The site on hexitol phosphatase A posed a problem of mixed chemistry. Its helices offered leucines and alanines to cover, but these lay among acids, arginines, histidines and a loop tyrosine. A binder had to bury nonpolar surface without leaving the neighboring polar groups cut off from both water and partners.

Target sequence: MTSEDEQRNPGRYVLFDVDGTLVDAVDNQRRVWATWAGRHGLDAADVYRVALRTRPLETFAAVAPHLDRAECLAALHELEDEDVRTGAYAAFDGASQLLNALPPGAWALVTSNYEHRVRGRFARTGLPVPRVVVDAAAVEEGKPSPLPYLTAAERLGARPEDCLVVEDAPSGVEAGLRAGMTVWGVNSATAPAGVHRHFTSLREAAPEILTAAGVPAPGL

Starting binder, a 64-residue minibinder: KYKGFAKLSEDVKLEIVYQYALEVVEEGDDDATAEEVLEELREKGFDDGITEDMVASRLRVARR

Every structure and outcome here came from computational prediction, and none was measured. Each round mutated the reference, meaning the best design up to that point, and was compared with it. Mutated positions always belong to the binder.

## Round 1: position 8

The first mutation was L to Y at position 8, a loop site where leucine rested against the target's H77 and E78. It was strongly disfavored by the calculation, and the starting design remained the reference. The variant could not be placed reliably on the target. Tyrosine's length or its hydroxyl may have been hard to accommodate there.

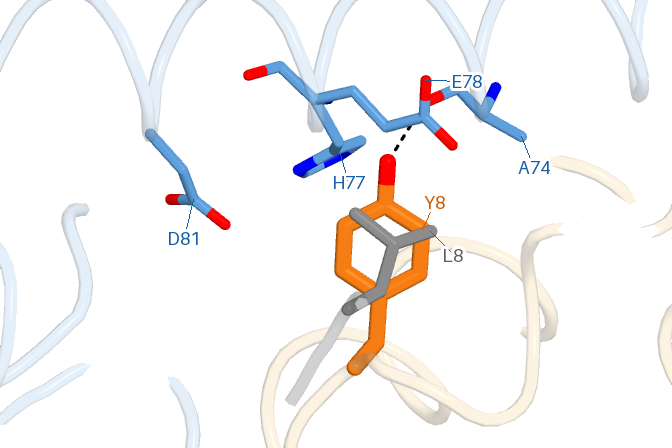
L to Y at position 8 beside target H77 and E78, with the old side chain gray, the new one orange and target residues blue. Only one of the repeated predictions is pictured each time, with dashes for its possible hydrogen bonds; the text follows the consensus of the predictions, so the two can differ.

## Round 2: position 12

In the binder's first helix, V12 lay against target H77 and Y114. The calculation disfavored V to Q at position 12, so valine stayed. Glutamine kept both contacts, reached target H116 and hydrogen-bonded to target D81, while binder Y2 lost its packing against target E78. The new bond perhaps failed to repay the cost of putting a flexible, polar chain between two rings.

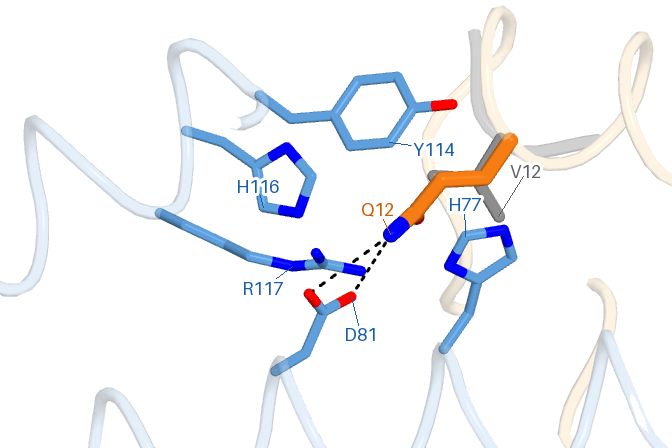
V to Q at position 12, with target H77, D81, Y114 and H116.

## Round 3: positions 12 and 46

This round combined V to A at position 12 with F to M at position 46. The valine had touched target H77 and Y114, and the loop phenylalanine had covered target A70 and E71. The pair was heavily disfavored and was dropped. No dependable binding arrangement emerged. Alanine offers less surface and methionine less rigidity, so either could have loosened the fit.

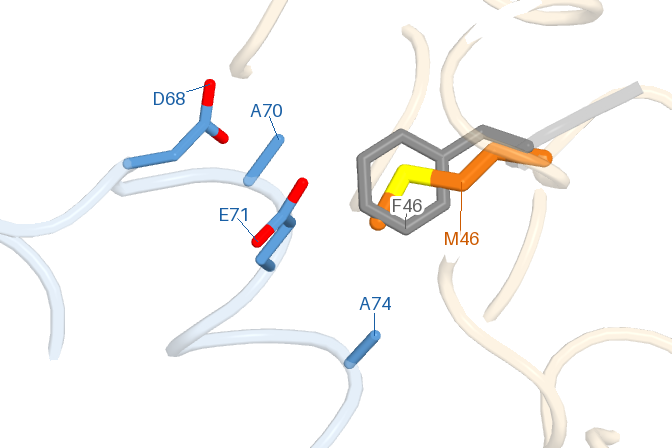
F to M at position 46, near target A70 and E71.

## Round 4: position 15

Binder E15, on the first helix, leaned on target L73 and hydrogen-bonded to both H77 and Y114. Changing E to G at position 15 was strongly disfavored by the calculation, and the reference stood. The binder's placement became uncertain. Glycine removed the side chain that made all three contacts, and it may also have destabilized the helix.

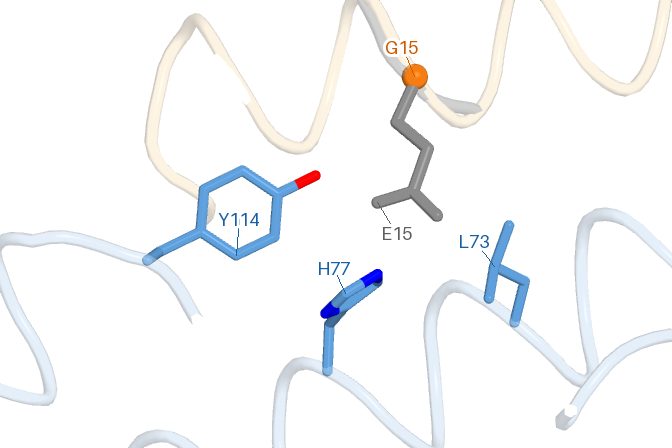
E to G at position 15, overlaid on the earlier pose, with target L73, H77 and Y114.

## Round 5: position 15

Next came E to Q at position 15, exchanging the carboxylate that bonded to target H77 and Y114 for an amide of similar size. This too was sharply disfavored and was not kept. Again the prediction gave no trustworthy complex. Since the shape was nearly preserved, the likely requirement was the negative charge, or two oxygens both able to accept hydrogen bonds.

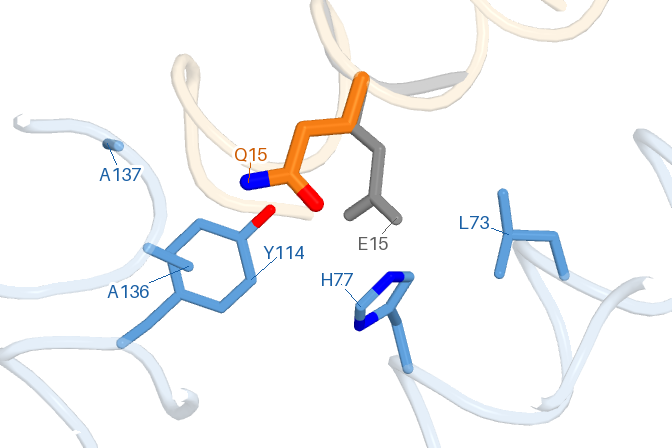
E to Q at position 15, overlaid on the earlier pose, with target L73, H77 and Y114.

## Round 6: positions 15 and 19

E to S at position 15 was paired with Q to L at position 19. The glutamate had bridged target H77 and Y114, while the glutamine, one helical turn along, touched target L57. The calculation disfavored the pair by a wide margin, leaving the reference unchanged. No reliable docking was found. Losing the carboxylate could have been enough, so the round said little about leucine at 19.

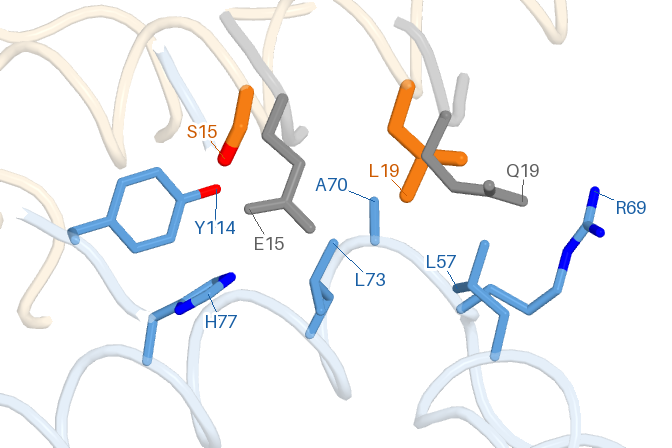
E to S at position 15 and Q to L at position 19, with target L57, L73, H77 and Y114.

## Round 7: positions 8 and 9

Two loop neighbors changed together, L to F at position 8 and S to T at position 9. Leucine had contacted target H77 and E78, and serine had only grazed H116. The calculation favored this variant, which became the reference.

F8 kept leucine's partners and added target A74, while T9 settled against H116. Binder F46 also gained A74, though binder Y2 lost its packing against E78 and its hydrogen bond to the A75 backbone. Fuller nonpolar coverage was a plausible reason, but the credit could not be divided between the mutations. The contrast with round 1 suggested that tyrosine's hydroxyl had been more troublesome than its ring.

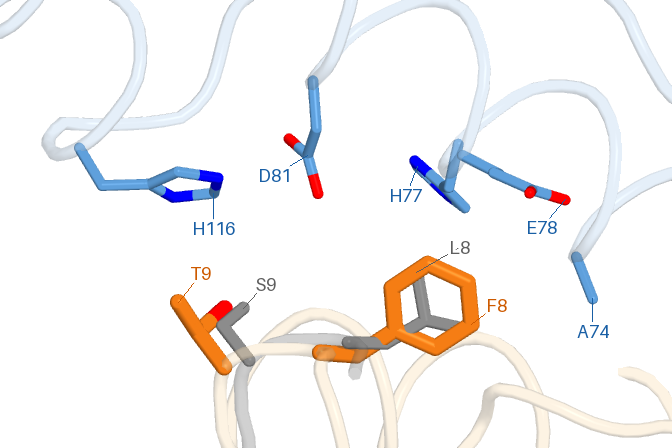
L to F at position 8 and S to T at position 9, with target A74, H77, E78 and H116.

## Round 8: position 15

In the new reference, E to H at position 15 replaced the glutamate that had bonded to target H77 and Y114. The mutation was strongly disfavored and was discarded. The model could not settle on a bound position. Histidine can form hydrogen bonds, but its largely neutral ring probably could not reproduce the carboxylate's charge and geometry.

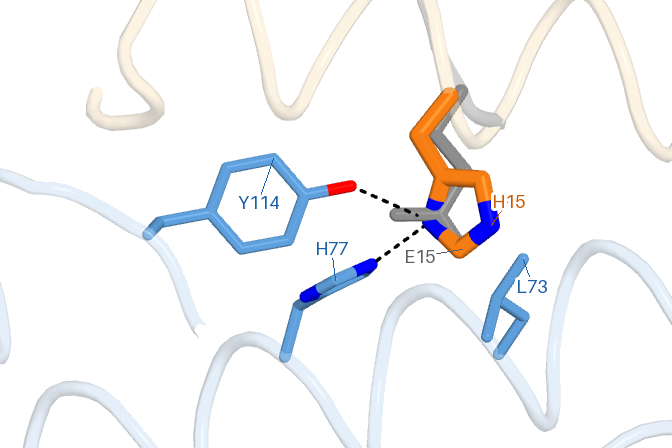
E to H at position 15, with target L73, H77 and Y114.

## Round 9: position 2

Binder Y2, in the N-terminal loop, lay against target A74 and hydrogen-bonded to E78. Y to F at position 2 was favored by the calculation and carried forward. Phenylalanine retained A74 and lay against E78 instead of bonding to it, and binder E23 gained a hydrogen bond to the backbone of target R69. An exposed hydrogen bond competes with water and may be worth little, so the plain ring perhaps gained more by seating itself better.

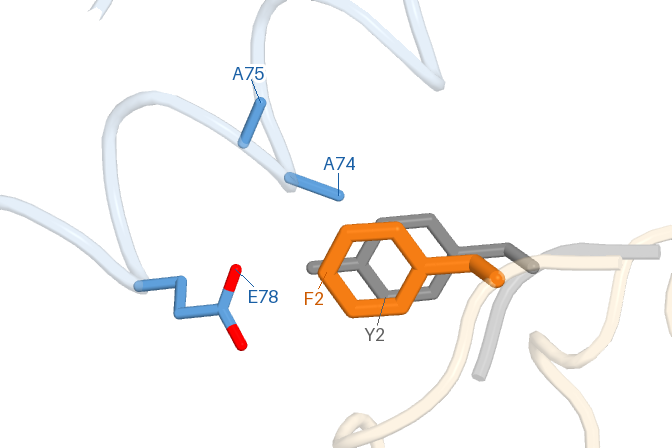
Y to F at position 2, with target A74, A75 and E78.

## Round 10: position 16

The mutation I to M at position 16 altered a first-helix residue nestled against target L73, A74 and H77. It was heavily disfavored, and isoleucine was retained. The predicted complex was too uncertain to yield contacts. Both residues are nonpolar, so shape probably mattered: methionine is longer and more flexible, and lacks the branch that lets isoleucine fill space near the backbone.

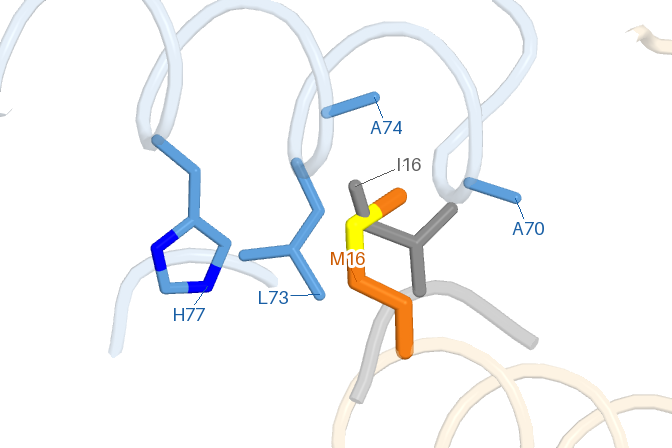
I to M at position 16, with target L73, A74 and H77.

## Round 11: position 26

Farther along that helix, E26 formed a salt bridge with target R69. With E to F at position 26, the calculation showed no real preference, and the reference was kept. Phenylalanine found no consistent partner. Binder E23 lost hydrogen bonds to the backbone of target R69 and A70, but also moved away from the like-charged D68. These changes may have offset one another, or the bridge may simply have contributed little.

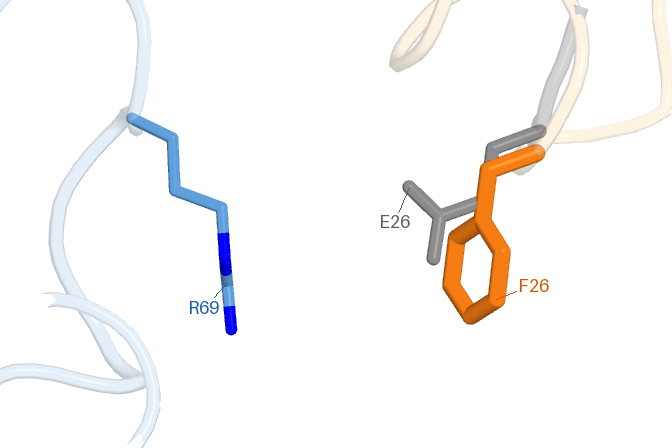
E to F at position 26, with target R69.

## Round 12: positions 3 and 8

K to W at position 3 came with F to L at position 8. The loop lysine had only brushed target E78, whereas the phenylalanine covered A74, H77 and E78. The calculation strongly disfavored the combination, and neither mutation was adopted. No credible bound arrangement remained. Leucine had been tolerated in the starting design, which cast suspicion on the bulky tryptophan, although losing the ring at 8 may have contributed.

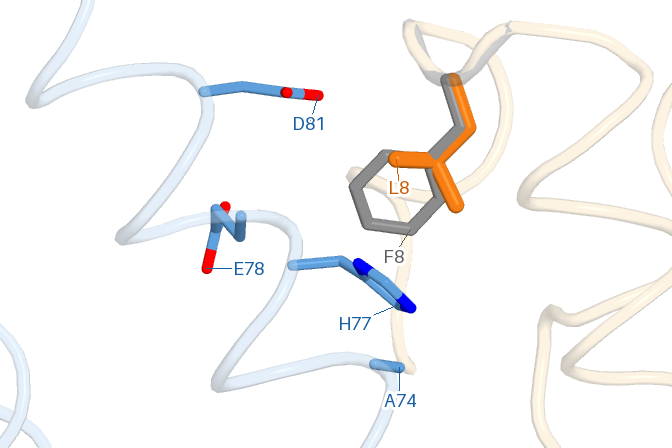
F to L at position 8, overlaid on the earlier pose, with target A74, H77 and E78.

## Round 13: position 19

By now, binder Q19 touched target L57, R69, A70 and L73. Q to V at position 19 was favored by the calculation and gave a new reference. Valine touched the same four residues, so the contacts alone did not explain the gain. Presumably a compact hydrocarbon suited the two leucines and the alanine better than an amide that had to shed water without gaining a hydrogen bond to the target.

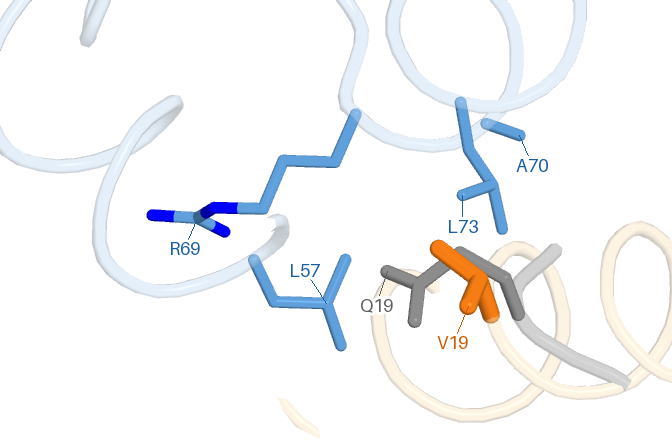
Q to V at position 19, with target L57, R69, A70 and L73.

## Round 14: position 26

E to R at position 26 reversed the charge of the residue paired with target R69. The result was essentially neutral, and glutamate stayed. The salt bridge gave way to two positive charges near each other. Together with round 11, this suggested a peripheral position where water screened the charges and the pairing mattered little.

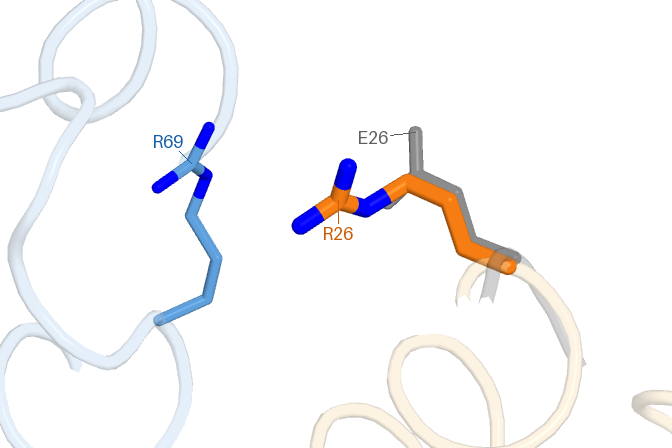
E to R at position 26, with target R69.

## Round 15: position 8

F to I at position 8 replaced the ring spanning target A74, H77 and E78 with a branched aliphatic chain. The calculation came out strongly against it, so phenylalanine remained. The variant had no well-defined placement. Because leucine had been workable earlier, losing aromaticity seemed an incomplete explanation. Isoleucine's branch next to the backbone may have distorted the loop or misdirected the side chain.

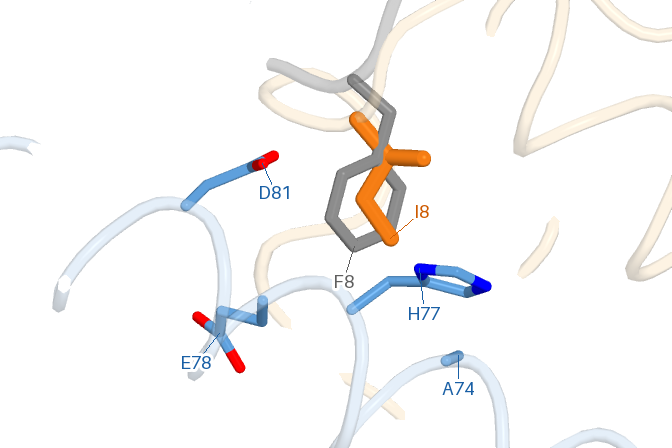
F to I at position 8, with target A74, H77 and E78.

## Round 16: positions 2 and 9

F to H at position 2 was tried with T to L at position 9. Phenylalanine had rested on target A74 and E78, and threonine on H116. Together the mutations were strongly disfavored and were set aside. The binder's position could not be predicted with confidence. A more polar ring at 2 or a bulkier chain at 9 could have been responsible.

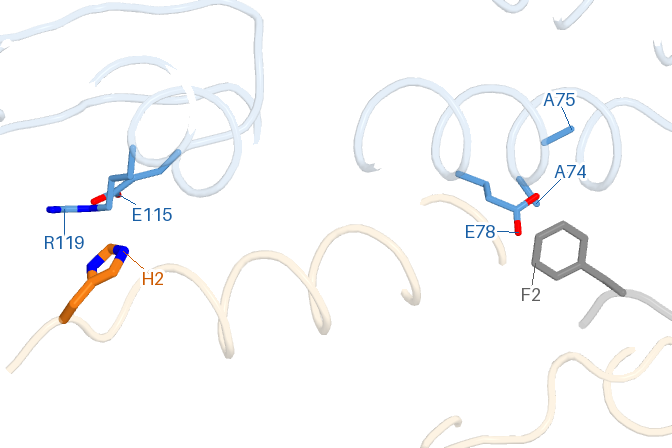
F to H at position 2, overlaid on the earlier pose, with target A74, A75 and E78.

## What the predictions favored

The best design was the reference from round 13, which carried F2, F8, T9 and V19. The calculation favored it far above the start and gave it a confident interface.

Final sequence: KFKGFAKFTEDVKLEIVYVYALEVVEEGDDDATAEEVLEELREKGFDDGITEDMVASRLRVARR

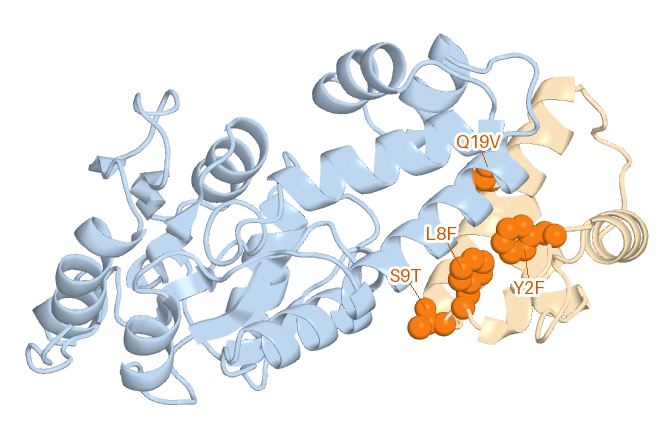
The final complex, with the target pale blue, the binder pale orange and side chains that differ from the start as orange spheres.

The predictions favored a closely fitted nonpolar surface around one charged anchor. That anchor was binder E15, bonded to target H77 and Y114, and every variant lacking it was strongly disfavored. Around it, compact branched side chains suited the first helix: V12 against target H77 and Y114, I16 against L73, A74 and H77, and V19 against L57, A70 and L73.

In the loops, the calculation preferred phenylalanine at 2 and 8, covering target A74 and E78. Binder T9 against target H116, and F46 over target A70, E71 and A74, completed the surface, although neither was tested alone. The salt bridge from position 26 to target R69 appeared dispensable.

The changes to avoid were tyrosine or isoleucine at 8, glutamine at 12, methionine at 16 and, above all, loss of the carboxylate at 15.